The target is a tail assembly chaperone from Gammaproteobacteria, possibly a single domain of it.

Target sequence: MAKKLEKKVSAESQDDLEILHPERTLTIAGEKITVREYGFVEGLRLRPLAAPFLKALHQVMGSSVALSLEAVLDIIAEHHEIILQLMAVAIDRDEDWLHGLNDPDGNLLLMTWWAVTGPFFLRSVQQRRIAELVASRAQKPEPAGEISTPP

Starting binder sequence: SRERIIEILERLSREIRRTGRPDAGYVARQFEEIARDAEDDGDEAFRIAVQMFARHVRAQPGSALRAVENLLDLLQ

The predicted pose of the binder on its target:
């Protein structure tokens, strides 16, 4: 009965729960906390809030130097009010709950949050970098008078 | 390489559970090697995440099992 291989135990099952992708769930301050990815609409809504954080990442990633752990931690600390709001959304808790965490629990949650959501932020920055590079190369290497196909 | 990372983490988890004594220095060094592999693959978000985990394990040796299993969950 526990073998889903052929499907799911539909009658008494919550097959979606058994086949659920493991959430990044940990116990923090005696509570079970799930860190989730932002949804599509949620990501759009959060973009204005995240803008200063993304700008700081963009500035560091625009150099030829690889993004260092120290740079990321410094940017997180510099923008900590924004980061706490972004974390609170990802864990579905009030931001005030985060203010009560001790250092080990706070850092465990922070690194888990980065692991889950960092790709979302870095993809946004990388897409902007690529677009800027493409625009720069099109300006320099493009011969004058390139002819497009007439209608 | 993802499969190899999962294998390493599964072994670390099983060893810590079996012995009850995490070797935090060894765990952190394994995370640092995983981060180096992620750097070679150009996966910056994952590299930084693993480096955070290594730093945490060194600062909090008793959290090694939690760190190993949390990172394993992120890959699955």
């Amino acid at each position: 009965m526990a073998k889903k291989l052929e499907k799911k135990v539909s009658a008494e099952s919550q097959d979606d729960l058994e086949i659920l992708h493991p959430e990044r769930t940990l116990t923090i301050a005696g509570e079970k906390i799930t860190v989730r990815e932002y949804g599509f609409v949620e990501g759009l809504r959060l973009r204005p809030l995240a803008a200063p954080f993304l700008k700081a990442l963009h500035q560091v990633m625009g150099s030829s130097v690889a993004l260092s752990l120290e740079a990321v931690l410094d940017i997180i600390a510099e923008h900590h009010e924004i980061i706490l709001q972004l974390m609170a959304v990802a864990i579905d808790r009030d931001e005030d709950w985060l203010h009560g965490l001790n250092d080990p629990d706070g850092n465990l949650l922070l690194m888990t949050w980065w692991a889950v959501t960092g790709p979302f932020f870095l993809r946004s920055v990388q897409q902007r970098r690529i677009a800027e590079l493409v625009a720069s190369r099109a300006q320099k290497p493009e011969p004058a008078g390139e002819i497009s196909t007439p209608p | 390489s993802r499969e190899r990372i999962i294998e390493i983490l599964e072994r670390l988890s099983r060893e810590i559970r079996r012995t009850g004594r995490p070797d935090a220095g060894y765990v952190a060094r394994q995370f640092e090697e995983i981060a180096r592999d992620a750097e070679d693959d150009g996966d910056e978000a994952f590299r930084i995440a693993v480096q955070m985990f290594a730093r945490h394990v060194r600062a909090q040796p008793g959290s090694a099992l939690r760190a190993v299993e949390n990172l394993l969950d992120l890959l699955q």

All structures and binding effects described here are computed, not measured.

## Design 1

Should I expect mutating the binder's I to N at position 48 and F to H at position 53 to boost binding? Both lie in helix 3, where I48 packs against target L69, V72 and W114, and F53 against target M111.

Prediction: No, expect a steep decline. N48 hydrogen-bonds to the target's L67 backbone and keeps W114 but loses L69 and V72, while H53 still meets M111. Polar side chains probably suit this greasy surface poorly. The starting binder remains the parent sequence.

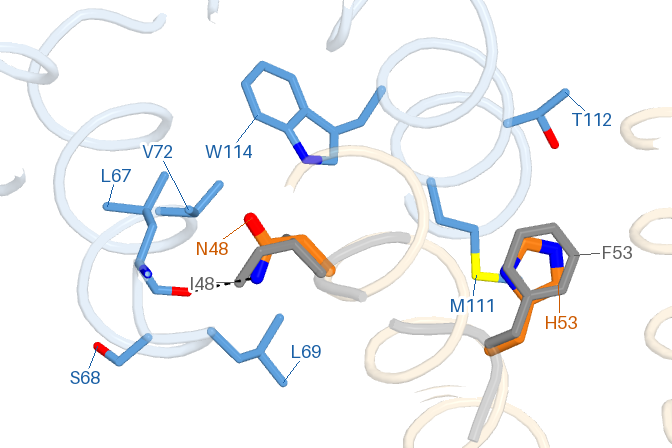
I to N at position 48 and F to H at position 53 near target L69, V72, M111 and W114, with old side chains gray, new ones orange and target residues blue. In every panel, a dashed line is a polar contact in that particular model; the discussion ignores those that don't recur across predictions.

## Design 2

Is there any binding penalty from A to M at position 45 with F to M at position 53? The binder's A45, in helix 3, makes a backbone hydrogen bond to target W114 and touches G118 and P119. F53 rests on target M111.

Prediction: Yes, a heavy penalty, so both are discarded. M45 keeps the bond and packs on target W114, G118 and L122 but leaves P119, while M53 retains M111. Crowding at 45 or the lost ring at 53 could be responsible.

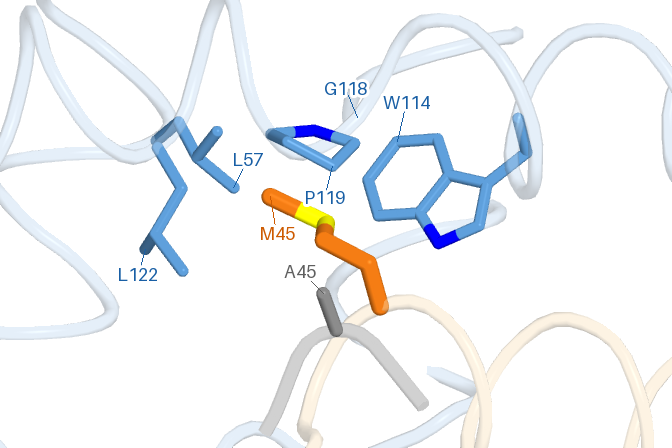
A to M at position 45, with target W114, G118, P119 and L122.

## Design 3

Briefly: what does F to W at position 53 do to binding? The binder's F53 contacts only target M111.

Prediction: It improves it, and this design becomes the parent sequence. W53 spreads across target M111, T112 and A115, although binder L74 gives up A115. The larger ring system likely buries more of this target helix.

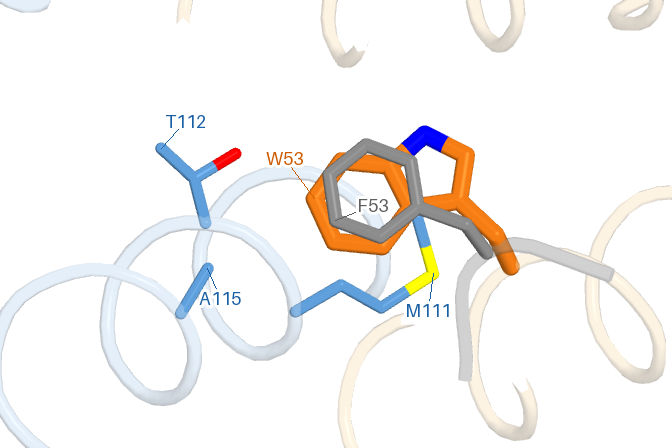
F to W at position 53, with target M111, T112 and A115.

## Design 4

How do A to G at position 45 and L to H at position 74 affect recognition of the target? The binder's A45 sits against target G118 and P119. L74, in helix 4, packs on target R24 and T112, and its backbone bonds to R24.

Prediction: Recognition suffers badly, and neither mutation is kept. G45 retains only its backbone bond to target W114, while H74 moves to target P119 and the A115 backbone. Binder R55 also loses target L69 and L73. Removing nonpolar packing at both sites may shift the whole binder.

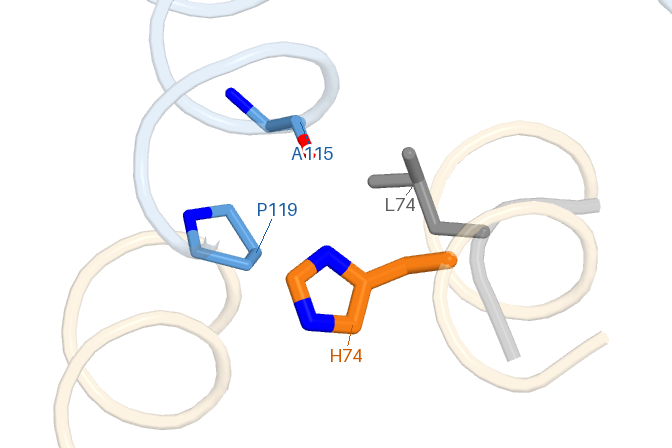
L to H at position 74 near target A115 and P119, with the old binder laid onto the new pose.

## Design 5

Will A to K at position 49 let the binder engage the target more strongly? A49, in helix 3, lies against target A115.

Prediction: No, far less strongly, so A49 stays. The complex cannot be modelled with confidence, leaving the new contacts unknown. A plausible cause is the cost of burying a charge against a nonpolar surface.

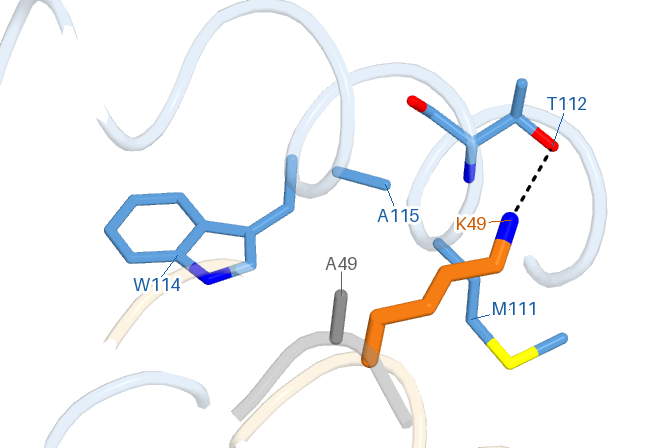
A to K at position 49, with target M111, T112, W114 and A115.

## Design 6

Do R to F at position 47 and I to V at position 48 make this a better binder? In its helix 3, R47 hydrogen-bonds to the backbone of target loop residue L67, and I48 packs on target L67, L69, V72 and W114.

Prediction: No, a worse one, and the parent sequence stands. F47 only grazes L67, while V48 keeps the same partners. The missing hydrogen bond is the likelier cause, though the smaller valine may contribute.

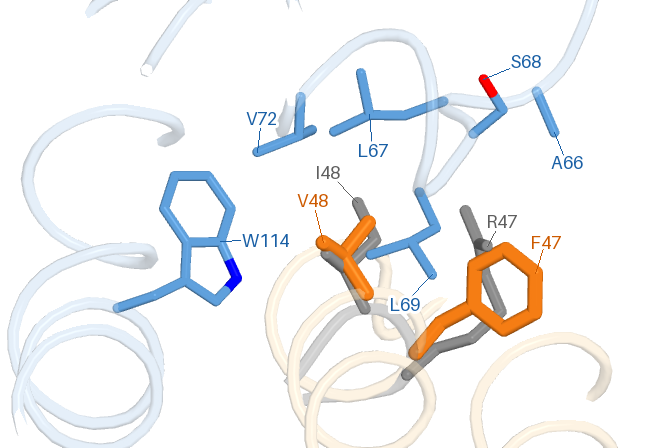
R to F at position 47 and I to V at position 48, with target L67, L69, V72 and W114.

## Design 7

Should I expect D to Q at position 73 to boost binding? The binder's D73, in helix 4, just brushes T25 on a target strand.

Prediction: No, expect little change, so D73 stays. Q73 only skims target R24 and T25. Removing the charge apparently gains little when no firm contact replaces it.

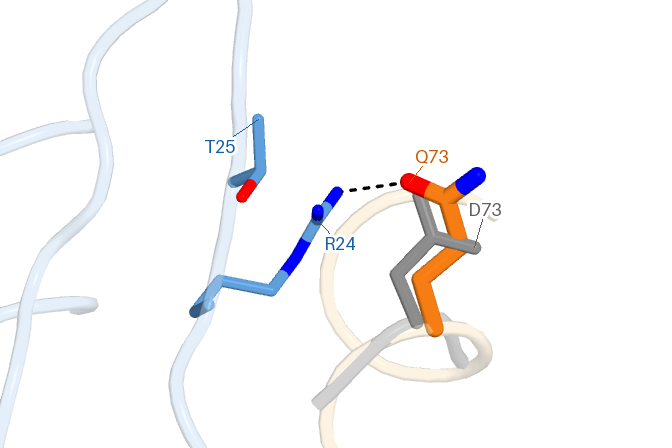
D to Q at position 73, with target R24 and T25.

## Design 8

Is there any binding penalty from H to F at position 56 with D to N at position 73? The binder's H56, in helix 3, touches target P104 and M111, and D73 is scarcely in contact with target T25.

Prediction: None; it's a bonus, and both mutations join W53 in the parent sequence. F56 adds target N107 and L108 to the earlier contacts. N73 hydrogen-bonds to the T25 backbone, while binder L74 loses its bond to target R24. Broader nonpolar packing and the new bond may both help, but their shares cannot be separated.

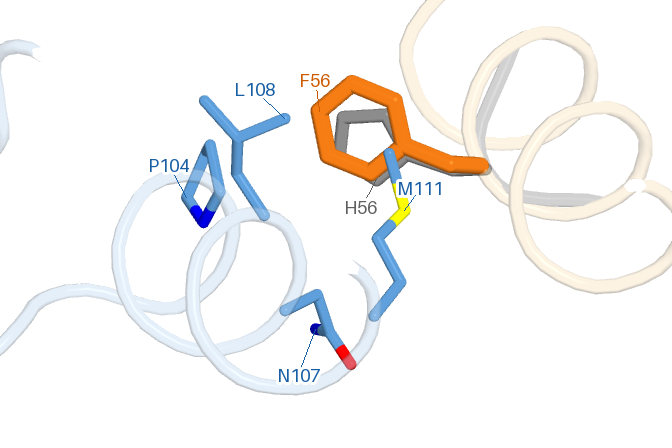
H to F at position 56, with target P104, N107, L108 and M111.

## Design 9

Briefly: how does F to Y at position 56 affect binding? The binder's F56 covers target P104, N107, L108 and M111.

Prediction: It has no real effect, and F56 is retained. Y56 keeps that packing and adds a hydrogen bond to the P104 backbone. The shared ring probably does the work, with the bond merely repaying the hydroxyl's loss of water.

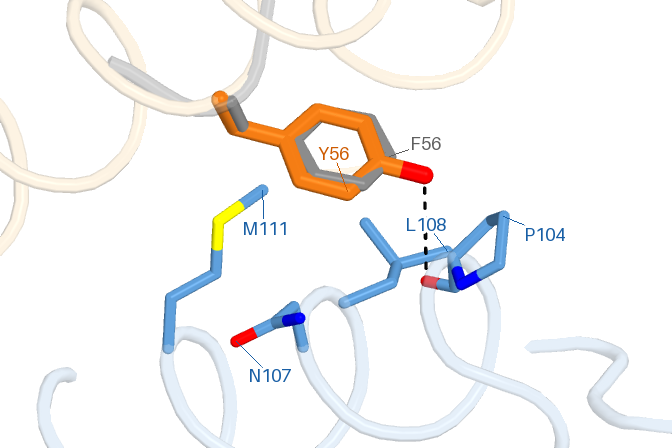
F to Y at position 56, with target P104, N107, L108 and M111.

## Design 10

What do M to F at position 52 and F to L at position 56 do to recognition? In the binder's helix 3, M52 packs on target L69, M111 and W114, and F56 on target P104, N107, L108 and M111.

Prediction: Recognition suffers, so neither is carried forward. F52 trades W114 for N107, and L56 finds no lasting partner. Binder A49 and W53 also lose target A115. Vacating the patch under position 56 is a likely cause, though the mutations are not separated here.

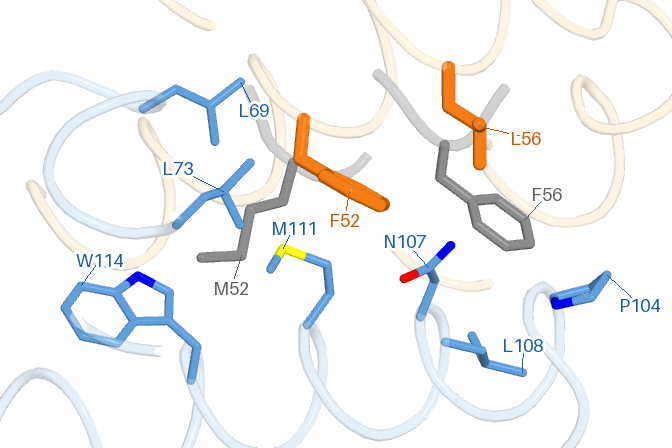
M to F at position 52 and F to L at position 56, with target L69, P104, N107, M111 and W114.

## Design 11

Will A to M at position 45, on its own, let the binder engage more strongly? A45 touches target P119, and its backbone bonds to target W114.

Prediction: No, less strongly, so A45 stays. M45 packs on target W114, G118, P119 and L122, but the backbone bond disappears. A long side chain may hold the helices apart despite touching more residues.

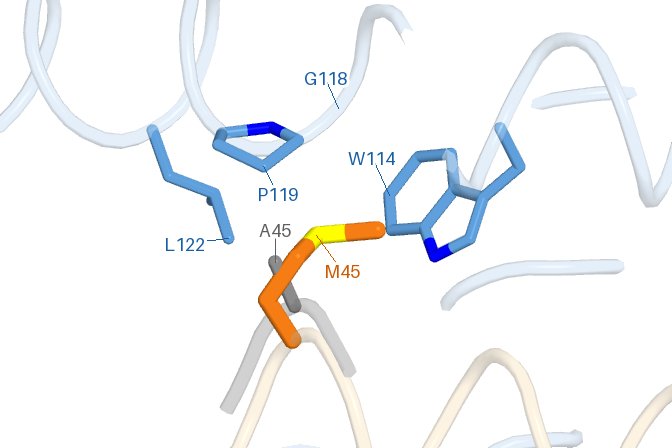
A to M at position 45, with target W114, G118, P119 and L122.

## Design 12

Does A to R at position 45 make this a better binder? The binder's alanine again starts against target P119, with its backbone bonded to W114.

Prediction: No, a much worse one, and the mutation is dropped. R45 keeps that bond, adds another to the target's A115 backbone, and packs on G118, P119 and L122. These contacts do not explain the decline, but bulk and a partly buried charge might.

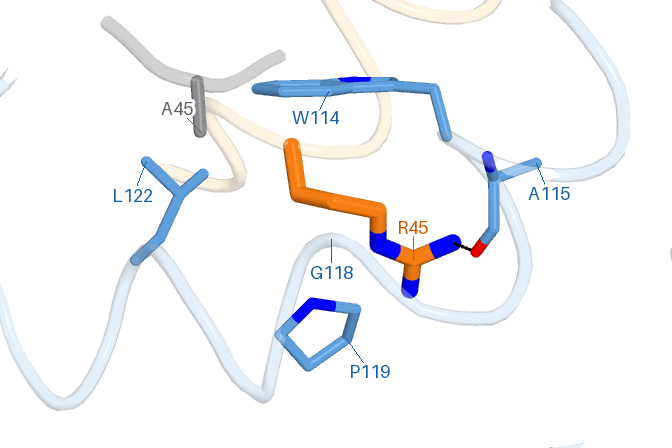
A to R at position 45, with target W114, A115, G118, P119 and L122.

## Design 13

Should I expect F to M at position 56 to boost binding? The binder's F56 ring spans target P104, N107, L108 and M111.

Prediction: No, expect a sharp decline, so F56 remains. M56 reaches only M111, and new backbone bonds from binder N73 and L74 to target R24 do not compensate. A flexible chain seems unable to cover this patch as a flat ring does.

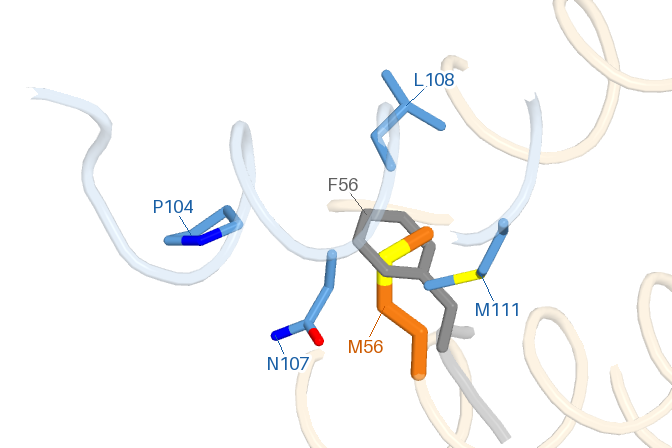
F to M at position 56, with target P104, N107, L108 and M111.

## Design 14

Is there any binding penalty from Q to N at position 51 with Q to Y at position 60? The binder's Q51, in helix 3, touches target L69, and Q60, in the following loop, touches target P104.

Prediction: None, and no bonus either, so the parent sequence is unchanged. N51 keeps L69, while Y60 keeps P104 and both packs on and hydrogen-bonds to target D103. These sites may be tolerant, or the effects may cancel.

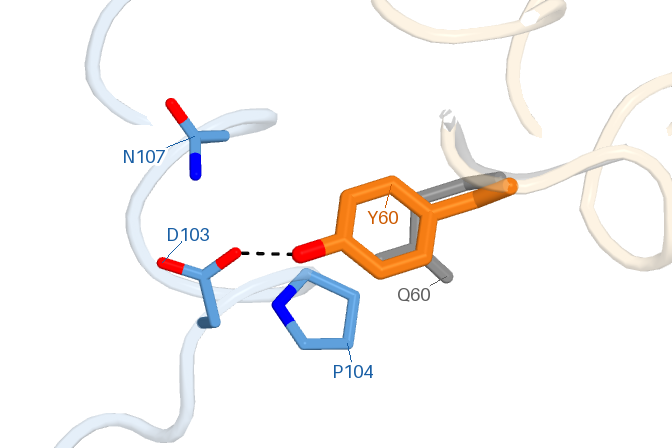
Q to Y at position 60, with target D103, P104 and N107.

## Design 15

Briefly: what does L to Q at position 74 mean for binding? The binder's L74 packs on target R24 and T112.

Prediction: It impairs it severely, so L74 stays. Q74 makes only faint contact with target A115. Binder W53 slips from target A115 toward L108, and F56 loses target P104 and N107. The leucine probably both packs locally and keeps these rings seated.

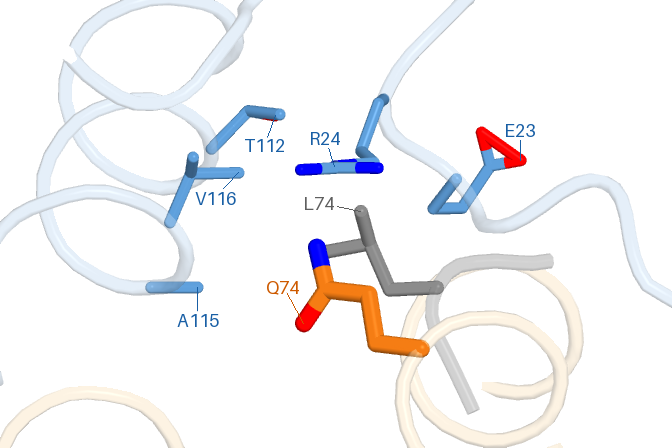
L to Q at position 74, with target R24, T112 and A115.

## Design 16

How does F to L at position 56 alone affect recognition? The binder's F56 lies over target P104, N107, L108 and M111.

Prediction: Recognition suffers greatly, and F56 is kept. L56 touches only M111, and binder W53 loses target A115. As with methionine, being nonpolar seems insufficient without the ring. The milder decline in Design 10 hints that F52 partly compensates there.

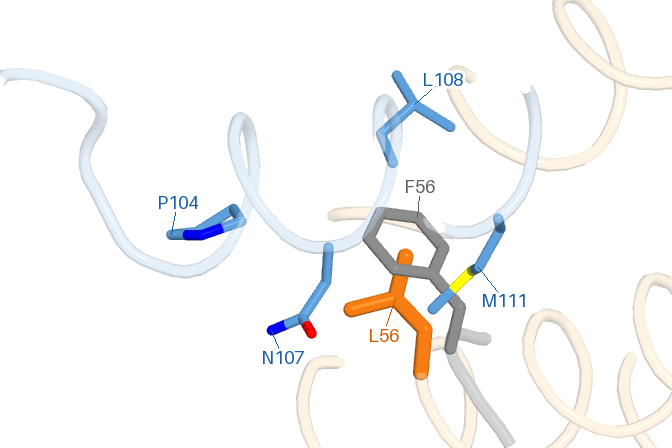
F to L at position 56, with target P104, N107, L108 and M111.

## Design 17

Will W to Y at position 53 and N to Y at position 70 let the binder engage more strongly? W53 packs on target M111 and A115. N70, in helix 4, touches target L108 and hydrogen-bonds to T112.

Prediction: No, much less strongly, so both are set aside. Y53 loses A115 and takes over the bond to T112. Y70 keeps L108 and reaches target L26 and the T27 backbone, while binder N73 loses its bond to target T25. Reduced packing at 53 or added bulk at 70 could be to blame.

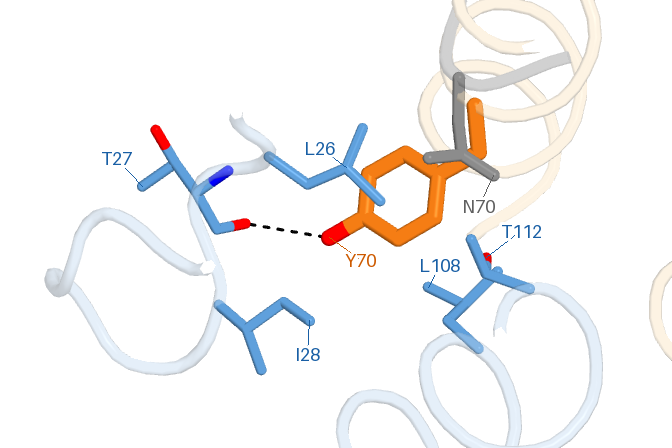
N to Y at position 70, with target L26, T27, L108 and T112.

## Design 18

Do A to L at position 49 and W to M at position 53 make this a better binder? Its A49 touches target A115, and W53, a helical turn away, touches target M111 and A115.

Prediction: No, it's essentially no different, and the parent sequence stays. L49 covers M111 and A115, while M53 keeps only M111. The larger residue at 49 may fill the space that the smaller one at 53 vacates.

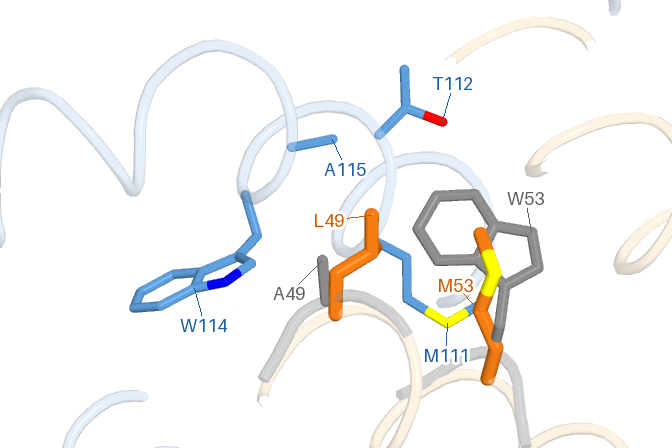
A to L at position 49 and W to M at position 53, with target M111, T112, W114 and A115.

## Design 19

Should I expect R to E at position 47 with Q to N at position 51 to boost binding? The binder's R47 hydrogen-bonds to the target's L67 backbone, and Q51 touches target L69.

Prediction: No, expect a decline, so neither is adopted. E47 forms no stable contact, while N51 keeps L69. Since N51 appears tolerated in Design 14, the likelier cause is that glutamate cannot donate arginine's hydrogen bond.

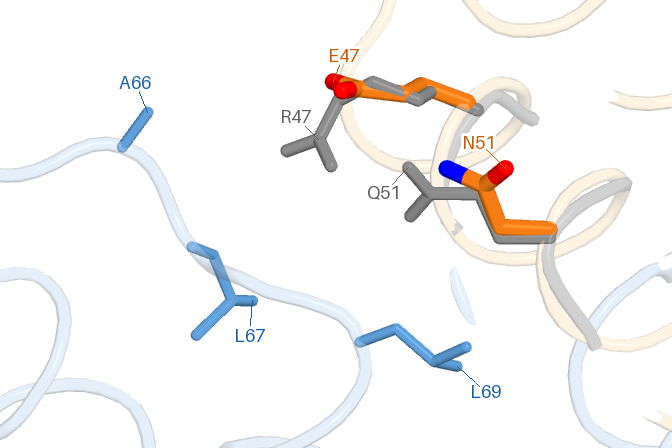
R to E at position 47 and Q to N at position 51, with target A66, L67 and L69.

## The final binder

Design 8 is the best overall, carrying F to W at position 53, H to F at position 56 and D to N at position 73. It is predicted to bind far better than the starting binder, and its interface is modelled with confidence.

Final binder sequence: SRERIIEILERLSREIRRTGRPDAGYVARQFEEIARDAEDDGDEAFRIAVQMWARFVRAQPGSALRAVENLLNLLQ

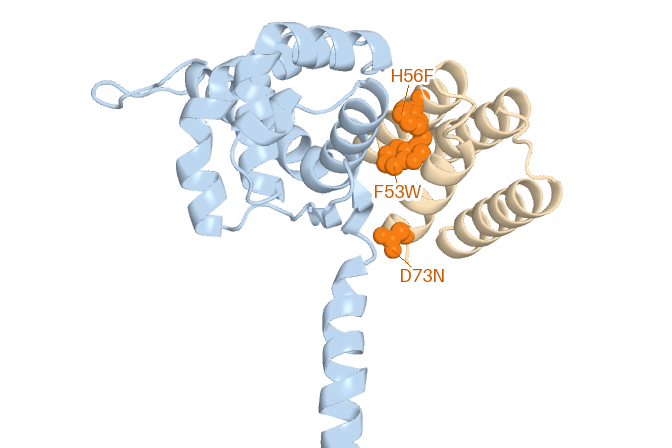
The whole final complex, with the target pale blue, the binder pale orange and side chains that differ from the start as orange spheres.

## What the target wants

The predictions favor a nonpolar face on the binder's helix 3. Position 56 needs a ring, F or Y, over target P104, N107, L108 and M111. Tryptophan suits position 53, against target M111 and A115, although L49 with M53 does about as well. Binder I48 and M52 extend this face toward target W114, and alanine at 45 fits closely against target P119.

Around this core, the predictions favor leucine at 74, against target R24 and T112, and arginine at 47, bonded to the target's L67 backbone. Binder N70 and N73 bond to target T112 and T25, though neither is changed alone. Binder R55 and R66 form modelled salt bridges with target E70 and D105, but their importance is untested. Positions 51 and 60 appear more forgiving.

The predictions argue against long side chains at 45, lysine at 49, L or M at 56, and polar replacements at 74 and probably 48. An extra hydrogen bond does not by itself improve predicted binding, and it seems a poor trade for close nonpolar packing.